The target is a nucleotide pyrophosphohydrolase from Eubacteriales.

Target sequence: MNKNNLSIHDLMSLSKQLYELHKDTWEPMEPEHARDSILYMIEEVGEVISVIKKKSVDEMMNNEVVRSHLVEEFTDVLMYFTDALNRFKITPEEFSNAYVAKFEKNLDRDFTHDHKVFIEVN

Starting minibinder: SDLADLFAGSPFLDSIRSLLRPIAERNGIPLELVEKIVDALKDGDAEAVRRYAAQARAIANGDEDEEEREKRRPYH

Co-folded model of the target and the binder:
């Protein structure tokens, strides 16, 4: 694992390790319990937006304490997101394949749209 | 302020609503509560988001003791 650049596989593995350490306390690692992880993730999105409303762009870019707090809130969003993936038994490969497919669809959509417009006009 | 307005914009909030709606429908969470969560996100009111999300979890789980459920919450 490269700790300076975590893959989706690394992120999901770290979430599983924390679950194993706390499995007697935390919600079971099952699909029925992924719903709460999504709701917790939304709470952390609310924390991100709260920071953005309370702090200036300059503070978020140049004040180390403010920036560290903002990054922490984004990290919390991601931790609940990967926890939900694990609870749904989504594999890193399944997620990565879906992500690349969505990216290529969006890229092809823009290119295909421009191409169709050009051909139809001409 | 300009950045906050972009995050609170309609397409972002529409995405959150689209994420939450099927969860609410499957778990008996009133759609009115989803809209309260979305409105709280729009306002950047993190405390209100926490309250409404906790209400949604309580309804979905059928357990009125939210404090005991918070003990089982992953990550702090």
């Amino acid at each position: 694992m490269n700790k300076n650049n975590l893959s989706i596989h690394d992120l999901m593995s770290l979430s599983k390790q924390l679950y194993e350490l706390h499995k007697d306390t935390w919600e079971p690692m099952e699909p029925e319990h992924a719903r709460d992880s999504i709701l917790y993730m939304i709470e952390e999105v609310g924390e991100v937006i709260s920071v953005i409303k309370k702090k200036s762009v300059d503070e978020m870019m140049n004040n180390e304490v403010v920036r560290s707090h903002l990054v922490e809130e984004f990290t919390d969003v991601l931790m609940y997101f990967t926890d939900a993936l694990n609870r749904f038994k989504i594999t890193p490969e399944e997620f990565s394949n879906a992500y690349v497919a969505k990216f290529e669809k969006n890229l092809d959509r823009d290119f295909t749209h421009d191409h169709k417009v050009f051909i139809e006009v001409n | 302020s300009d950045l906050a307005d972009l995050f609170a914009g309609s397409p972002f909030l529409d995405s959150i609503r689209s994420l939450l709606r099927p969860i609410a429908e499957r778990n008996g969470i009133p759609l009115e509560l989803v809209e309260k969560i979305v409105d709280a996100l729009k306002d950047g009111d993190a405390e209100a988001v926490r309250r409404y999300a906790a209400q949604a979890r309580a309804i979905a789980n059928g357990d009125e003791d939210e404090e005991e459920r918070e003990k089982r919450r992953p990550y702090h």

Every structure and every change in binding described here is a computed prediction, not a measurement.

## Design 1: A46R and R57Y

Q: What do A46R and R57Y, both in binder helix 4, do to the starting template?

A: The design ranks about level, so neither swap is kept. Binder R46 adds a salt bridge to target E47 and reaches S50. Binder Y57 gives up arginine's salt bridge to target E43 and its contact with L39, but hydrogen bonds to E27. The gains and losses may cancel.

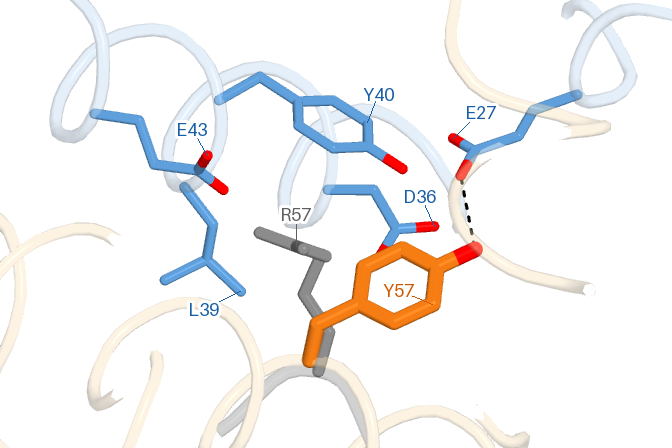
R57Y is shown with the old side chain gray, the new one orange, and target E27, D36, L39, Y40 and E43 blue. Here and below, any dashes link polar atoms that lie close in one sampled model; the text goes by what most predictions agree on, which may be fewer bonds.

## Design 2: R50F and R72E

Q: How does the binder fare with R50F in helix 4 and R72E in helix 5?

A: It scores below the template. There, binder R50 forms a salt bridge with target E47, and binder R72 lies against target E27, their backbones hydrogen bonded. The variant cannot be placed reliably, so its contacts are unknown, but losing two positive charges beside acidic residues is a plausible cost.

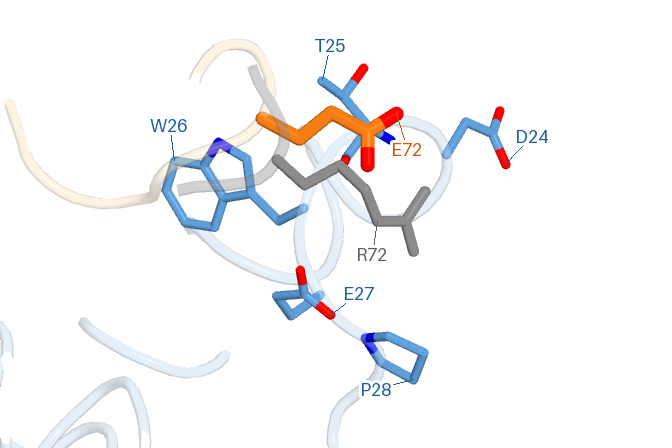
R72E is overlaid on the template's pose, with target D24, T25, W26, E27 and P28.

## Design 3: R57L and R72Y

Q: What if the binder takes R57L and R72Y?

A: The pair is computed to be unfavorable. In the template, binder R57 lies across target D36, L39 and Y40 and pairs with E43, while binder R72 meets target E27. Two arginines are again removed near acidic groups, but with no dependable model of the complex, neither swap can be singled out.

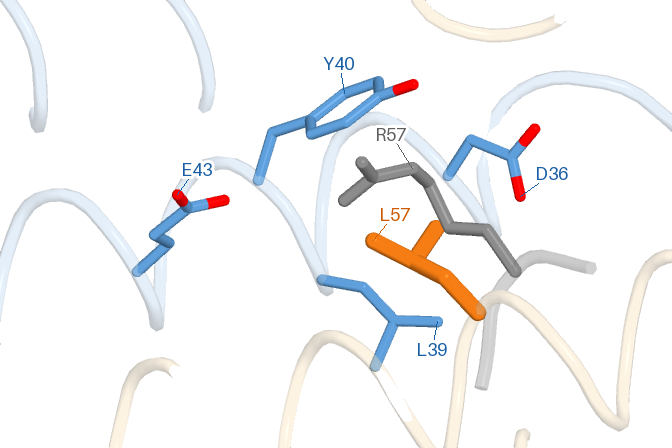
R57L is shown with target D36, L39, Y40 and E43.

## Design 4: K71A

Q: Does K71A, in binder helix 5, make a difference?

A: The ranking hardly moves, and the template stays. Lysine and alanine both only graze target T25, so the long charged side chain appears to contribute little.

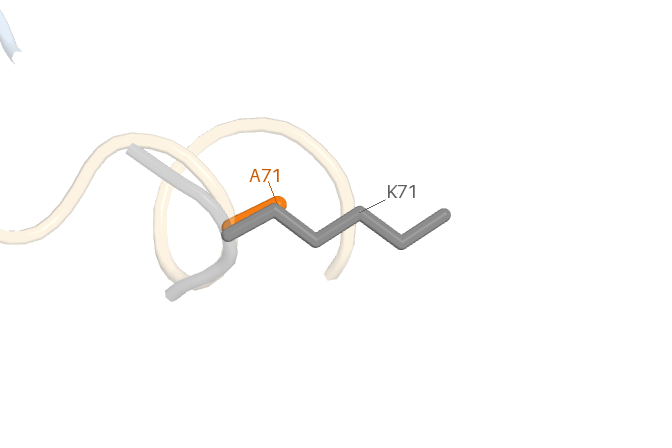
K71A is shown with no target residue near enough to draw.

## Design 5: A60I

Q: What follows from A60I in binder helix 4?

A: This design ranks worse. Binder A60 rests against target R35, and the isoleucine variant yields no trustworthy pose. A branched side chain may be too bulky for a spot that holds a methyl group.

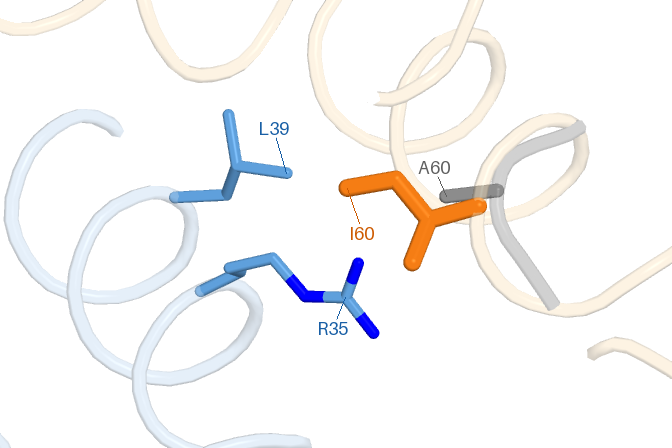
A60I appears beside target R35 and L39.

## Design 6: R50K

Q: How does R50K, exchanging one basic binder residue for another, compare?

A: It scores about even with the template and is not kept. Lysine still lies against target E43 but lacks the salt bridge to E47. That bridge seems dispensable, at least while the position stays positive.

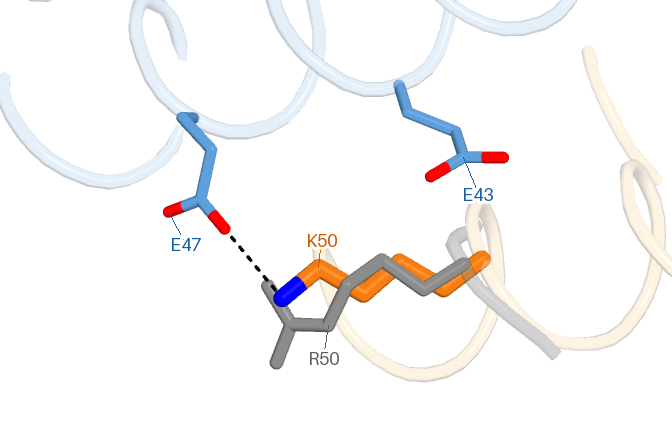
R50K is shown with target E43 and E47.

## Design 7: N27D and Y75F

Q: What comes of N27D in binder helix 2 together with Y75F in its tail?

A: The design ranks better and becomes the template. Binder D27 turns a hydrogen bond with target R35 into a salt bridge, matching a carboxylate to a positive charge. Binder F75 sheds a hydroxyl yet keeps tyrosine's contacts with target L18, W26, M79, Y80 and D83, a largely nonpolar pocket. Either swap could help, and this design does not separate them.

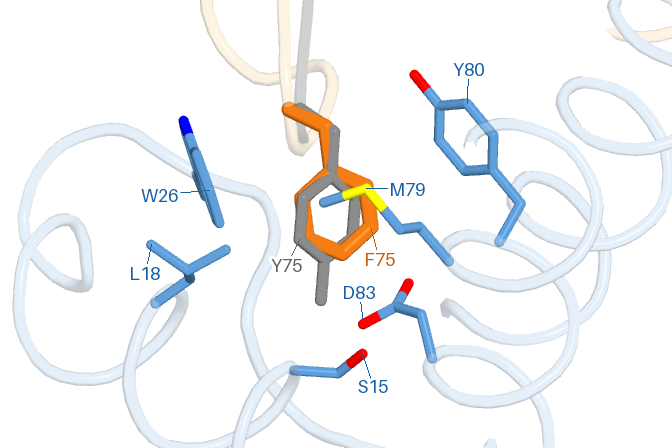
Y75F sits among target S15, L18, W26, M79, Y80 and D83.

## Design 8: E47K

Q: What does reversing a charge in binder helix 4 with E47K do?

A: It is computed to be roughly neutral and is left out. Neither glutamate nor lysine makes lasting contact with the target here, which probably explains the indifference.

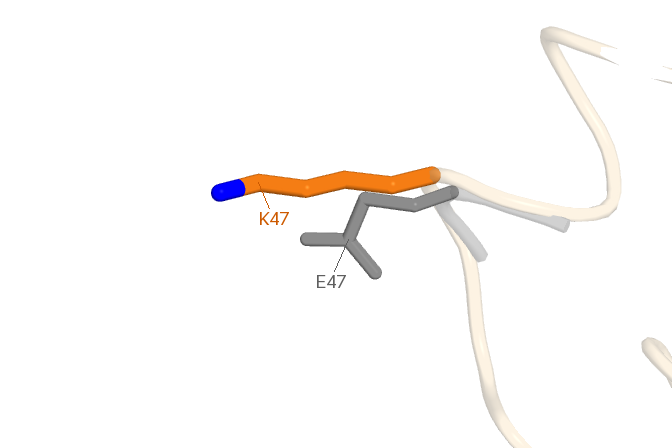
Binder swap E47K is shown with no target residue in range.

## Design 9: A53I

Q: How does A53I, in binder helix 4, turn out?

A: It scores above the template and is carried forward. Where alanine touches target E43, isoleucine reaches target L39 and I42, and covering these hydrophobic side chains is the likely gain. Nearby, binder V49 loses contact with target I42, and binder R57 trades its salt bridge to target E43 for a hydrogen bond to Y40.

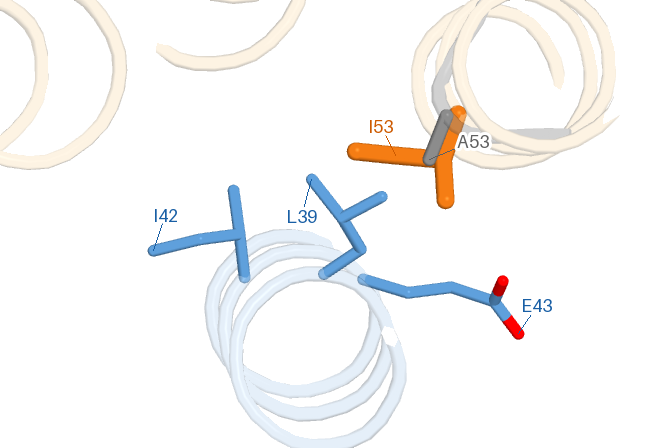
A53I is shown with target L39, I42 and E43.

## Design 10: V49L and R57I

Q: What happens with V49L and R57I in the same binder helix?

A: Together they rank about the same as the template, which stands. Binder L49 adds target E43 to valine's contact with G46. Binder I57 still covers target D36, L39 and Y40 but cannot hydrogen bond to Y40 as arginine does. Other contacts come and go, suggesting packing that is rearranged without net gain.

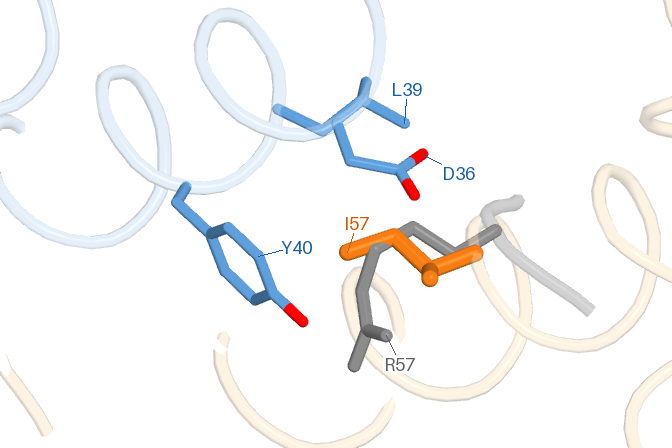
R57I appears with target D36, L39 and Y40.

## Design 11: I23L and N61L

Q: Where do I23L in binder helix 2 and N61L in helix 4 leave the design?

A: It scores far below the template. Binder L23 keeps contact with target R35 but loses I38. Binder L61 only brushes target R35 and D36, both of which asparagine hydrogen bonds to, and binder R57 slips off D36. Lost polar bonds, lost hydrophobic packing or both may be responsible.

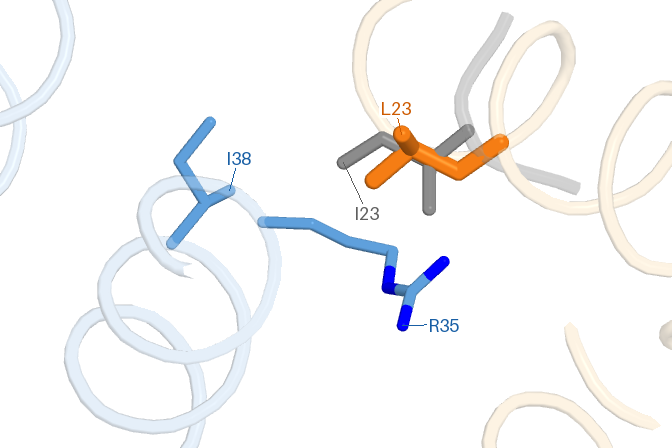
I23L is shown with target R35 and I38.

## Design 12: N61H

Q: What does N61H alone do to the binder?

A: The swap is computed to be favorable and joins the template. Histidine keeps the hydrogen bond to target D36, though not the one to R35. Binder R57 now forms a salt bridge with D36, binder F12 reaches target I49, and binder R26 meets target R35, while the binder's helix 1 loses contacts with target I52 and V57. The benefit may come from this wider adjustment around a retained polar anchor.

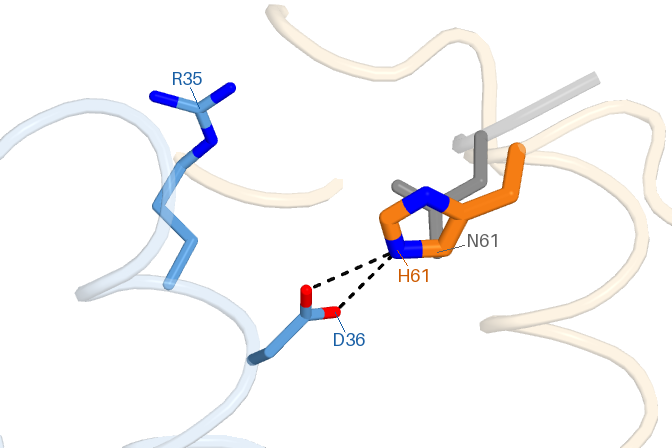
N61H is shown with target R35 and D36.

## Design 13: R72E

Q: How does the binder respond to R72E by itself?

A: It ranks worse. In the current template, binder R72 holds target E27 through packing, a salt bridge and a backbone hydrogen bond. Glutamate loses all of these and merely skims target T25 and W26. Repulsion between like charges probably pushes this stretch away, taking the backbone bond with it.

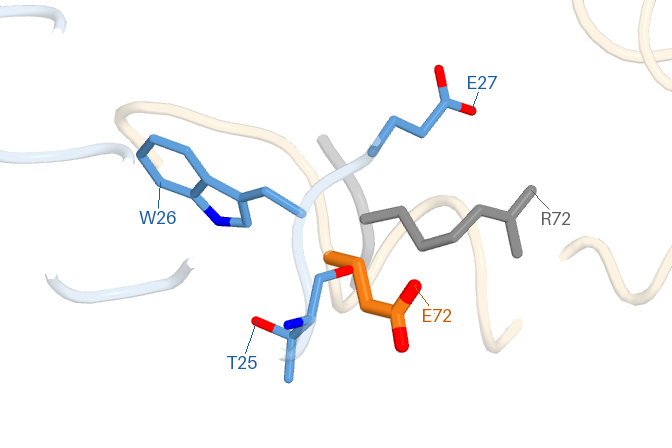
R72E appears with target T25, W26 and E27.

## Design 14: R26M

Q: What is the effect of R26M in binder helix 2?

A: The design scores on a par with the template, so arginine stays. Methionine preserves the contact with target R35 and removes a close pairing of positive charges. That repulsion may cost little, perhaps because binder D27 offsets it.

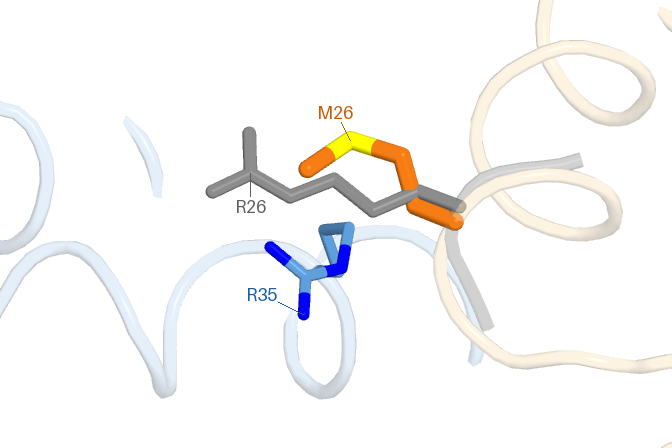
R26M is shown beside target R35.

## Design 15: F75Y

Q: What if F75Y returns tyrosine to the binder's tail?

A: The reversal is computed to be unfavorable. The ring touches the same target residues, L18, W26, M79, Y80 and D83, and even gains a hydrogen bond to S15. Stripping water from the hydroxyl may cost more than that bond repays. This isolates a preference for phenylalanine, while the separate value of N27D remains unknown.

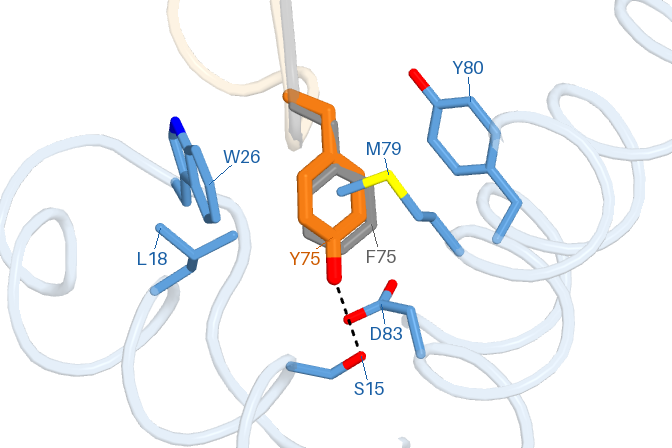
F75Y sits among target S15, L18, W26, M79, Y80 and D83.

## Design 16: G44S

Q: How does G44S, in the loop between binder helices 3 and 4, fare?

A: It ranks far worse. Glycine scarcely meets target I49, S50 and K53. Serine settles against K53, and among other shifts, binder L41 loses target I49. The contacts alone do not explain so large a drop; the loop may need glycine's small size or unusual backbone angles.

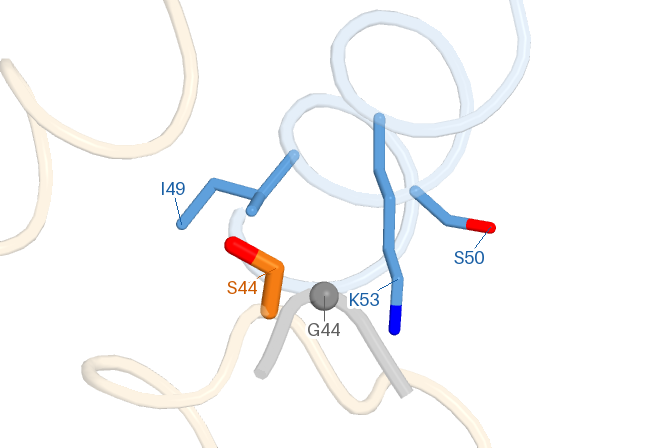
G44S is shown with target I49, S50 and K53.

## Design 17: G44E

Q: And G44E at the same binder position?

A: This too scores far below the template. Glutamate lies against target I49 and K53 without forming a salt bridge to the lysine. Two quite different side chains add contact and fare badly, which suggests that glycine itself matters.

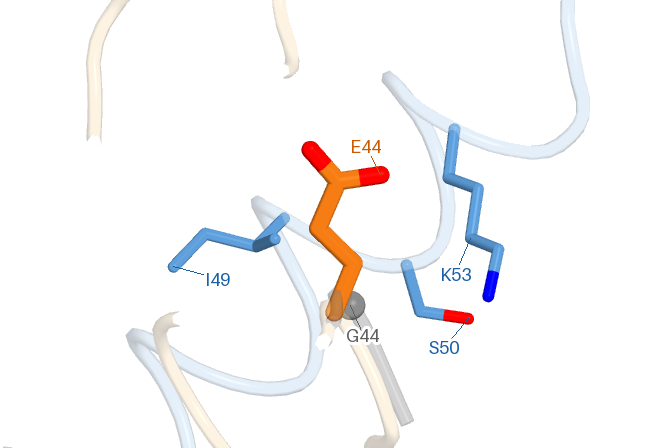
G44E is shown with target I49, S50 and K53.

## Design 18: P74F

Q: What does P74F do in the binder's tail?

A: It is computed to be strongly unfavorable. Proline rests on target W26 and Y40. Phenylalanine keeps the backbone hydrogen bond to target Y80 but leaves Y40 for L18, W26, M79, Y80 and D83, the pocket that binder F75 fills in the template. Backbone hydrogen bonds from binder R72 to target E27 and binder D43 to target K53 disappear. The new ring probably competes with its neighbor and pulls the tail out of register.

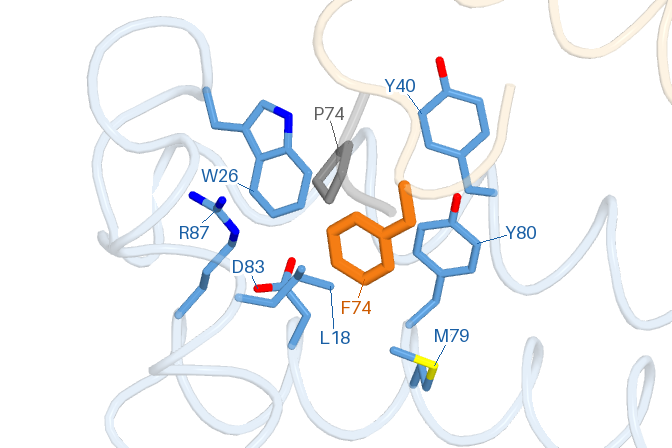
P74F appears with target L18, W26, Y40, M79, Y80, D83 and R87.

## The resulting binder

Design 12 is the best overall. It carries N27D, A53I, N61H and Y75F, ranks far better than the start, and has a confidently predicted interface.

Final sequence: SDLADLFAGSPFLDSIRSLLRPIAERDGIPLELVEKIVDALKDGDAEAVRRYIAQARAIAHGDEDEEEREKRRPFH

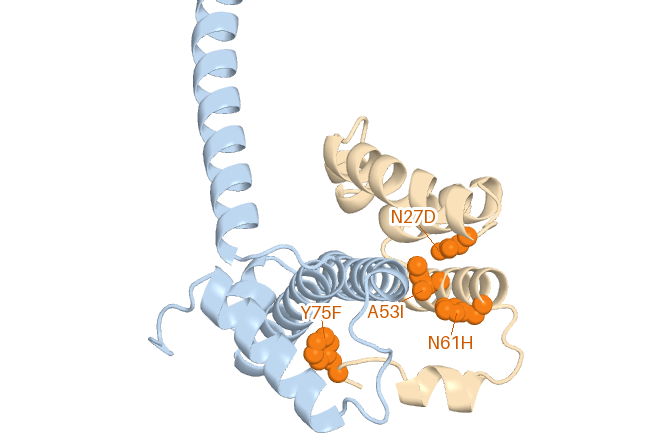
The whole complex shows the target in pale blue, the binder in pale orange, and side chains changed from the start as orange spheres.

## What this target wants

The predictions favor hydrophobic side chains at two sites: binder I53 against target L39 and I42, and binder F75, in preference to tyrosine, in the pocket around target L18, W26 and M79. Binder F12, I16, L19, I23 and L41 cover the target's nonpolar stripe of I38, I42, V45 and I49, though none is tested alone.

Around these, the predictions favor matched polar groups, notably binder H61 at target D36 and a positive R72 at target E27. The model also pairs binder D27 with target R35, and the untested binder R73 with target E43 and E44. Binder positions 26, 47 and 71 tolerate the swaps tried, 50 accepts lysine, and 57 can change in some combinations.

The predictions favor keeping binder G44 and P74, and avoiding bulk at 60, negative charge at 72, and the combinations I23L with N61L and R57L with R72Y.